The starting design is a nanobody set against a protein adenylyltransferase from Methanomicrobiales. Its CDR2 lies along a target strand, while CDR1, CDR3 and part of the framework gather around a neighboring helix.

Target sequence: MNSNCHSERADDNKQINRDKTKLQRIVAALNKNYPFFEQKYNIKEISIIGLYARGEQTKESDLDIMVDFKEPIGWEVVDLRDDLEKLLGIKVDLVLKSGVMQRKRLYSGILEDAVYVKA

Starting nanobody: QWQLVESGGGLVQAGGSLRLSCTASGFAVSDVIMGWYRQTAGNEREWVAFILRMGTTGYADSVEGRFTISRDNAKNTVYLQMNSLKPEDTAVYYCAAIARNYRLGRSTKYWGQGTPVTVSS

Structure prediction before any mutation:
């Protein structure tokens, strides 16, 4: 008895299309679960930044997520990262928007490329 | 094996400054989340500051504006610059590093030995 070896996407075509679809899936998962993150972590805003936001990721790229909070967060930031990784199945690197805003000149490109998840 | 060694604690008068150091071995400080905690007698360790892999930082309300966490990747060292110290900052300060535990699906903390800080009034 045989596992199937054929690929249903033999003509799928474009690295660019797959990159956009992956970003769309990540945004959709974050949107669907936004109430959980907002309630547990006091999330004000979530966005995708870096390579994923620009469609330039490789299969080895960490997913960079920028978060902003309604109230300052403590060590719960570790639990947030763990929960995001569990949800998305991708290694996640967190960036705090408050830190980015403190050093805007250093991080201006990040803000321009950010892909925001709707609240 | 992961090791963290804190140094730089001591006695200082209120209003003064100290810089704590935490030198890591067995891993790069740039690859993990690093942080500082402190503990007074009879209490649980209290979070003070963290620095994320990409360099953004966070602080407990009680120290925001007075303390700064930073990282020197070449020396594999994390610092806590403590300014405008108050007697209530008196504690043993611990460096922490966060390892992912893939078997448990969550992160765990590694601790240094602690460095005591006393702020006299």
């Amino acid at each position: 008895m045989n596992s199937n070896c054929h690929s249903e996407r033999a003509d799928d075509n474009k690295q660019i299309n797959r990159d956009k679809t992956k970003l769309q899936r990540i945004v959709a998962a974050l949107n669907k679960n936004y109430p959980f993150f907002e309630q547990k972590y006091n999330i004000k805003e979530i966005s995708i930044i870096g390579l994923y936001a620009r469609g330039e990721q490789t299969k080895e790229s960490d997913l960079d997520i920028m978060v902003d909070f309604k109230e300052p967060i403590g060590w719960e930031v570790v639990d947030l990262r763990d929960d995001l990784e569990k949800l998305l199945g991708i290694k996640v690197d967190l960036v705090l928007k408050s830190g980015v805003m403190q050093r805007k000149r250093l991080y201006s490109g990040i803000l321009e490329d950010a892909v925001y998840v709707k609240a | 094996q992961w090791q963290l060694v804190e140094s730089g604690g001591g006695l200082v008068q209120a209003g003064g400054s100290l810089r704590l150091s935490c030198t890591a071995s067995g891993f790069a400080v740039s690859d993990v989340i690093m942080g500082w905690y402190r503990q007074t007698a009879g209490n649980e360790r209290e979070w003070v500051a963290f620095i994320l892999r990409m360099g953004t930082t966070g602080y407990a309300d009680s120290v925001e504006g007075r303390f700064t966490i930073s990282r020197d990747n070449a020396k594999n060292t994390v610092y806590l610059q403590m300014n405008s110290l108050k007697p209530e900052d008196t504690a043993v300060y611990y460096c922490a590093a966060i390892a992912r535990n893939y078997r448990l699906g969550r992160s765990t903390k590694y601790w240094g030995q602690g460095t005591p800080v006393t702020v006299s009034s």

All structures and effects here come from computational prediction, not measurement. Residues are numbered sequentially along each chain, not by an antibody scheme. Each mutant is made from the running best, initially the starting design, and compared with it.

Binder Ser107 in CDR3 hydrogen-bonds to Arg81 and Asp82 on the target helix, and its backbone also bonds to Asp82. What does S107A do?

Prediction: Computed affinity decreases sharply, and the mutant cannot be placed reliably. Alanine lacks the hydroxyl, so the lost side-chain hydrogen bonds are the likely cause.

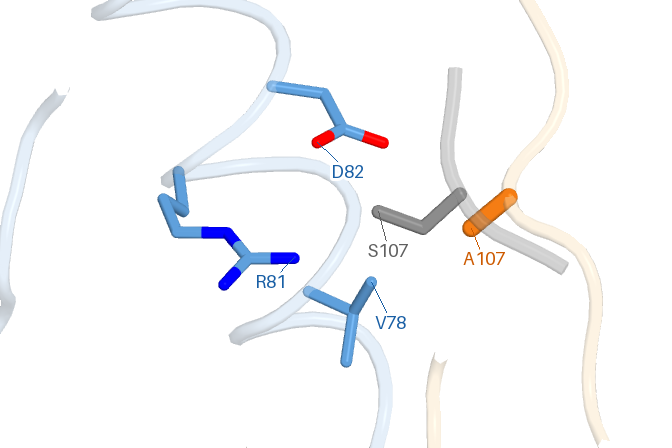
S107A is overlaid on the earlier pose near target Arg81 and Asp82, with the old side chain gray, the new one orange and target residues blue. Here and below, any dashes link polar atoms that lie close in one sampled model; only those that persist from model to model count as bonds in the text.

Binder Arg100 in CDR3 forms a salt bridge with target Glu85, bonds to the backbone of Val92 and rests against the like-charged Arg81. How does R100F fare?

Prediction: It is expected to bind worse, with no dependable pose. Phenylalanine removes the charge repulsion, but that probably does not repay the lost salt bridge and hydrogen bond.

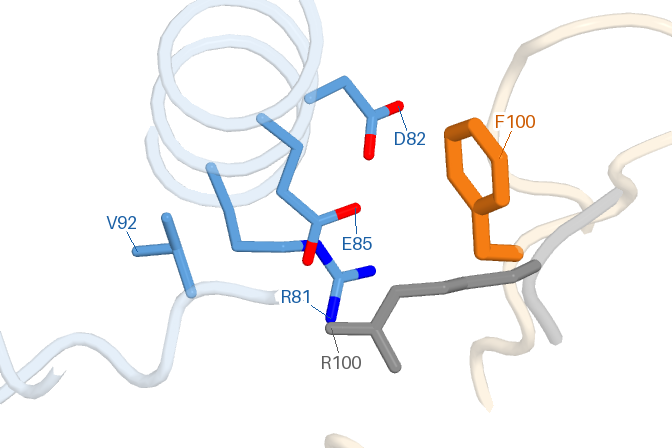
R100F is shown with target Arg81, Glu85 and Val92.

In CDR2, binder Met54 lies against Asp93 and Val95 of the target strand. What follows from M54T?

Prediction: The change is computed to be unfavorable, and its contacts are uncertain. Short, branched threonine may not reach the surface that methionine covers.

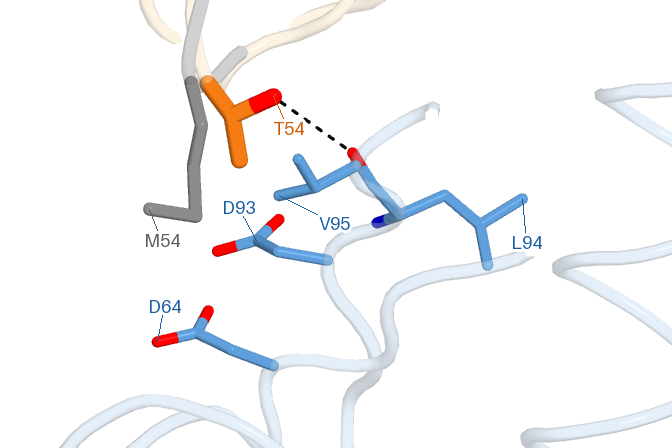
M54T appears beside target Asp93 and Val95.

Binder Gly58 in CDR2 has no steady contact with the target. What happens with G58Y?

Prediction: This is predicted to diminish binding greatly, leaving no clear pose. Lost contacts cannot explain it; the ring may crowd the interface, or the nanobody may need glycine's flexibility here.

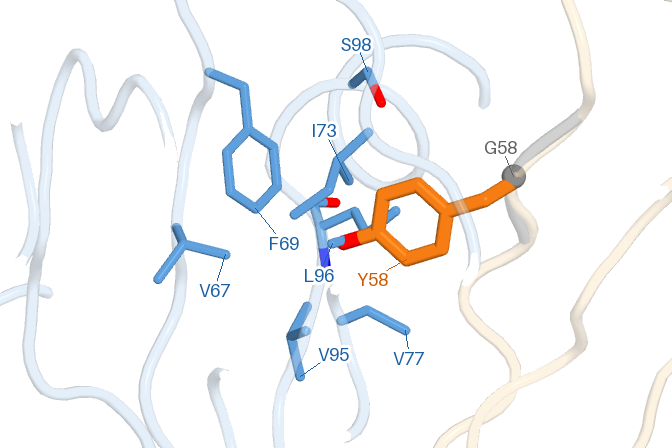
G58Y is overlaid on the earlier pose near target Phe69, Ile73 and Leu96.

Binder Ile33 in CDR1 leans on Trp75 of the target helix. How does I33S compare?

Prediction: The mutant is predicted to bind far worse, and its position is unresolved. Small, polar serine would offer the tryptophan ring little hydrophobic surface.

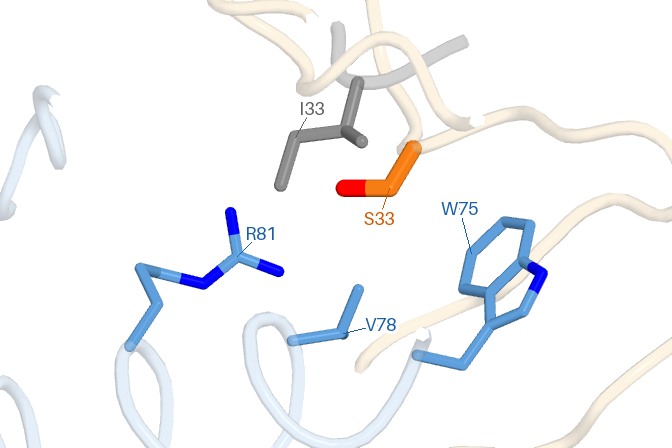
I33S is drawn with target Trp75 and Val78.

M54F puts an aromatic ring where the binder's methionine meets target Asp93 and Val95. What is the effect?

Prediction: Modelled affinity decreases, without a trustworthy picture of the new contacts. Hydrophobicity alone seems insufficient, and a rigid ring may follow the strand less well than a flexible chain.

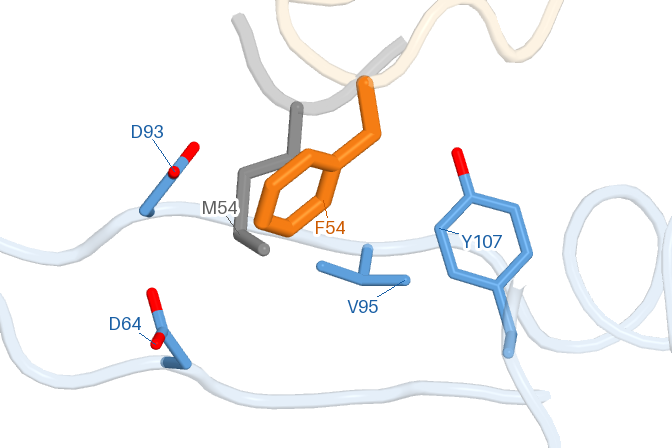
M54F is shown among target Asp93, Val95 and Tyr107.

Binder Ile98 in CDR3 touches target Trp75 and Val78. Does the swap between isomers, I98L, matter?

Prediction: It is predicted to be harmful, and no firm pose emerges. Leucine branches farther from the backbone, which may put bulk where the helix leaves little room.

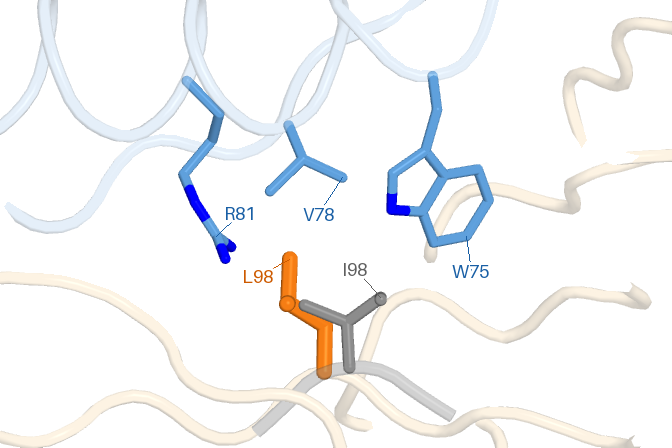
I98L appears with target Trp75 and Val78.

Binder Thr56 in CDR2 hydrogen-bonds to the backbone of target Leu96 and contacts both Leu96 and Gly99. What does T56R bring?

Prediction: The change is computed to be strongly unfavorable, with the binding geometry left in doubt. Arginine is probably too long to keep the backbone bond, and it brings positive charge toward target Arg103.

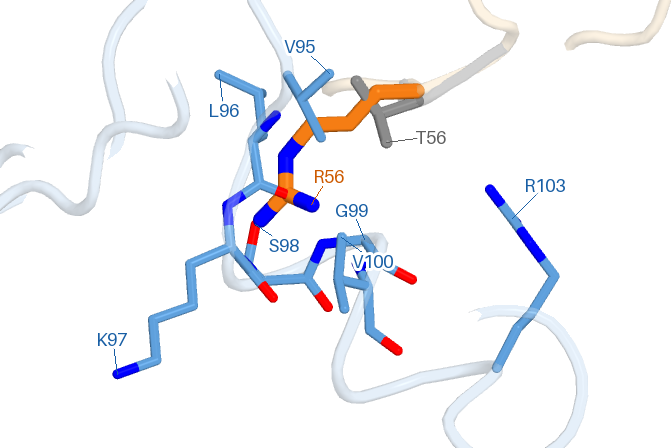
T56R is overlaid on the earlier pose near target Leu96, Gly99 and Arg103.

M54N offers a polar amide in place of the binder methionine that covers target Asp93 and Val95. How does it do?

Prediction: It is expected to diminish binding, and the amide's partners cannot be assigned. Together with threonine and phenylalanine, this suggests that the site prefers methionine's mix of length, flexibility and nonpolar surface.

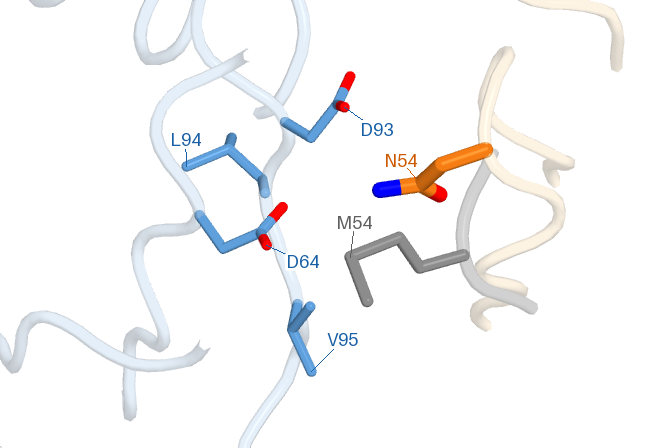
M54N is drawn beside target Asp93 and Val95.

With I33E, an acid replaces the binder isoleucine that rests on target Trp75. What is the result?

Prediction: The mutant is modelled to bind worse and has no settled placement. Like serine, glutamate is presumably a poor substitute for a hydrophobic neighbor of the ring.

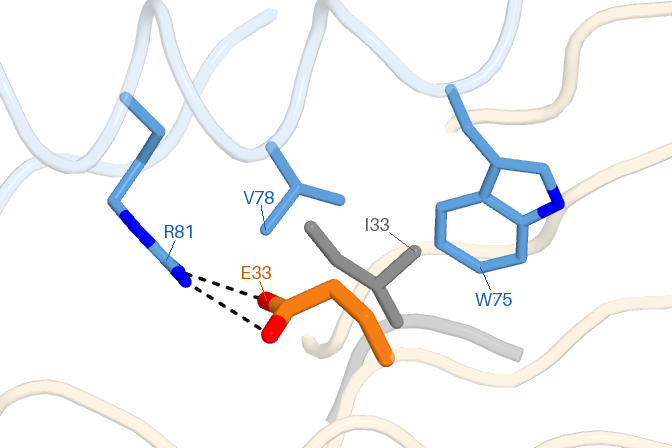
I33E is shown with target Trp75, Val78 and Arg81.

S107Q puts a longer polar side chain where the binder's serine bonds to target Arg81 and Asp82. How does binding respond?

Prediction: Computed affinity decreases steeply, and the new contacts are unclear. Glutamine can form hydrogen bonds, but likely not at such short range. Alongside alanine, it points to a need for both small size and a hydroxyl.

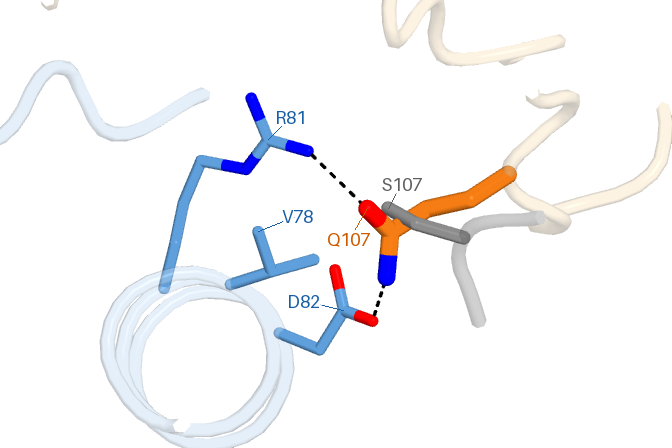
S107Q appears next to target Arg81 and Asp82.

Binder Arg53 in CDR2 makes salt bridges with target Asp62 and Asp93 and lies against the latter. What comes of R53H?

Prediction: This is predicted to be very harmful, and the complex has no reliable arrangement. Histidine is shorter and mostly neutral, so it probably cannot sustain either salt bridge.

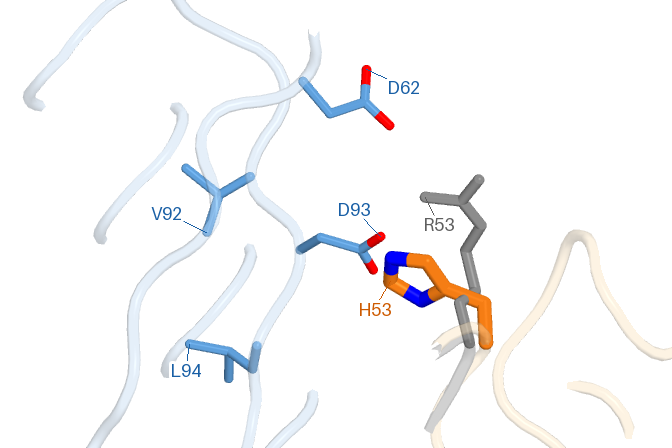
R53H is overlaid on the earlier pose near target Asp62 and Asp93.

T56D introduces a carboxylate where the binder's threonine bonds to the backbone of target Leu96 and touches Leu96 and Gly99. How does this mutant compare?

Prediction: It is predicted to boost binding greatly and becomes the running best. Asp56 keeps the backbone bond and the packing with Leu96, gives up Gly99 and adds a salt bridge to target Arg103. Elsewhere, binder Phe50 now reaches target Ile73, and binder Arg100 meets target Lys91. The gain likely comes from complementing a nearby positive charge with a side chain short enough to preserve the hydrogen bond.

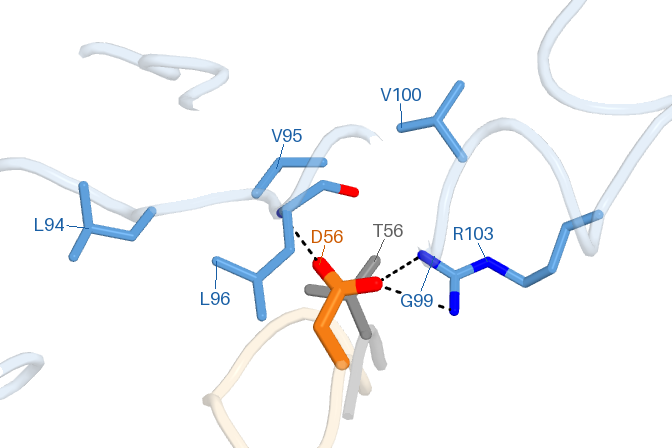
T56D is shown with target Leu96, Gly99 and Arg103.

In the design now carrying Asp56, binder Leu52 of CDR2 nestles among target Val77, Leu94 and Leu96. What does L52F do?

Prediction: The mutant is expected to bind much worse, and its pose is indefinite. This hydrophobic patch between helix and strand seems to accommodate leucine but not a broader ring.

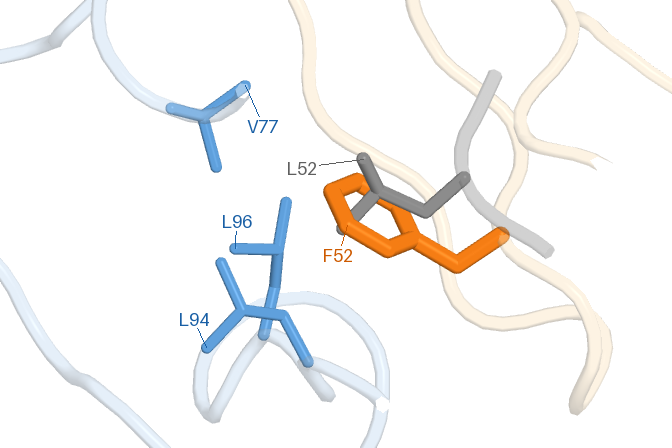
L52F is drawn among target Val77, Leu94 and Leu96.

Binder Asp56 touches target Leu96, bonds to its backbone and pairs with Arg103. What is the effect of the similarly shaped but nonpolar D56L?

Prediction: It is computed to be highly unfavorable, with no dependable contacts to inspect, so Asp56 stays. Leucine can make neither the side-chain hydrogen bond nor the salt bridge, and hydrophobic packing apparently cannot replace them.

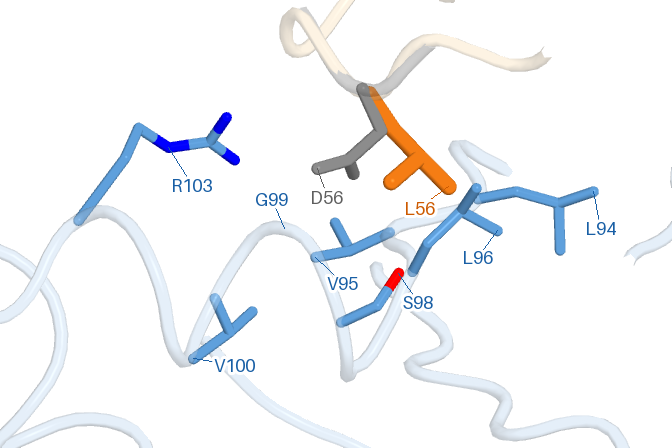
D56L is overlaid on the earlier pose near target Leu96 and Arg103.

I98A trims the binder isoleucine touching target Trp75 and Val78 to a methyl group. How does it fare?

Prediction: Modelled affinity increases, and I98A joins T56D in the running best. Ala98 still touches both target residues. Binder Ala96 gains contact with target Trp75, while framework Tyr37 loses its hydrogen bond to that ring. Less bulk may let the tryptophan settle closer to the nanobody, which would also fit the leucine result.

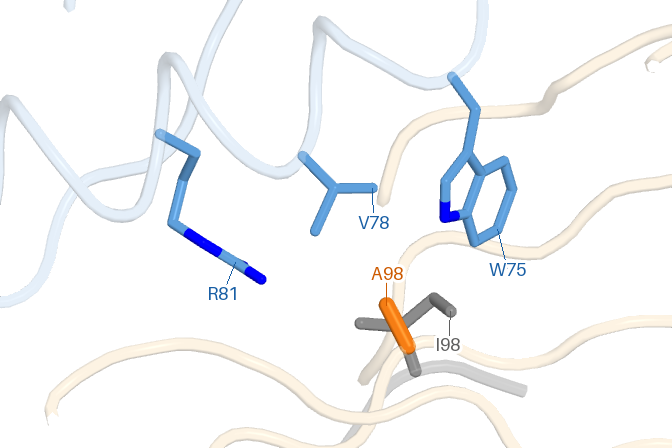
I98A appears beside target Trp75 and Val78.

Binder Gly105 in CDR3 only grazes target Asp82. What happens with G105H?

Prediction: The change is predicted to be harmless but brings no clear gain, and it is not kept. His105 reaches target Lys86, a contact that seems to add little.

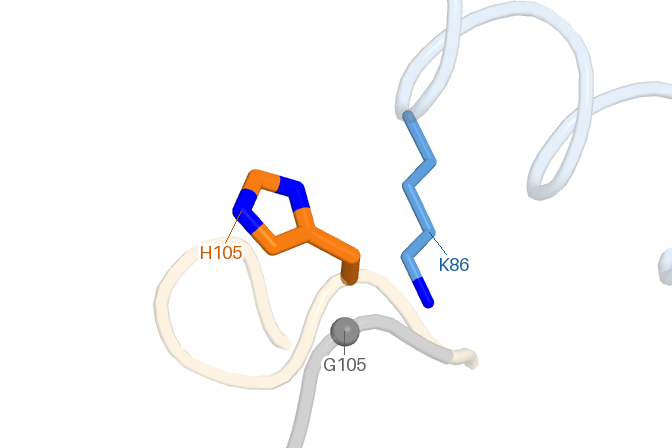
G105H is shown with target Lys86.

The best design overall is T56D/I98A, which has a confidently modelled interface and is predicted to bind far better than the start.

Its sequence: QWQLVESGGGLVQAGGSLRLSCTASGFAVSDVIMGWYRQTAGNEREWVAFILRMGDTGYADSVEGRFTISRDNAKNTVYLQMNSLKPEDTAVYYCAAAARNYRLGRSTKYWGQGTPVTVSS

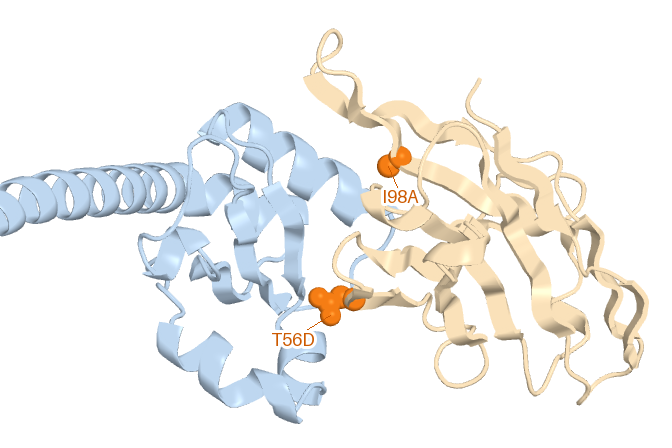
The whole final complex is shown with the target pale blue, the binder pale orange and the T56D/I98A side chains as orange spheres.

The predictions favor a closely fitted hydrophobic center around target Trp75, formed by binder Ile33, Tyr37, Trp47, Phe50, Ala96, Ala98 and the long side chain of Lys109. Among the residues tried, nonpolar isoleucine does best at binder position 33 and small alanine at 98. Toward the target strand, the preferred binder residues are leucine at 52 and flexible methionine at 54.

Around that center, the predictions favor polar groups matched in both charge and reach: binder Arg53 for target Asp93, binder Asp56 for target Arg103 and the Leu96 backbone, binder Arg100 for target Glu85 and the Val92 backbone, and binder Ser107 for target Arg81 and Asp82. In the binder, they argue against aromatic bulk at 52, 54 or 58, leucine at 98, polar replacements at 33 or 54, a positive or nonpolar residue at 56, and giving up Arg53, Arg100 or the short hydroxyl of Ser107.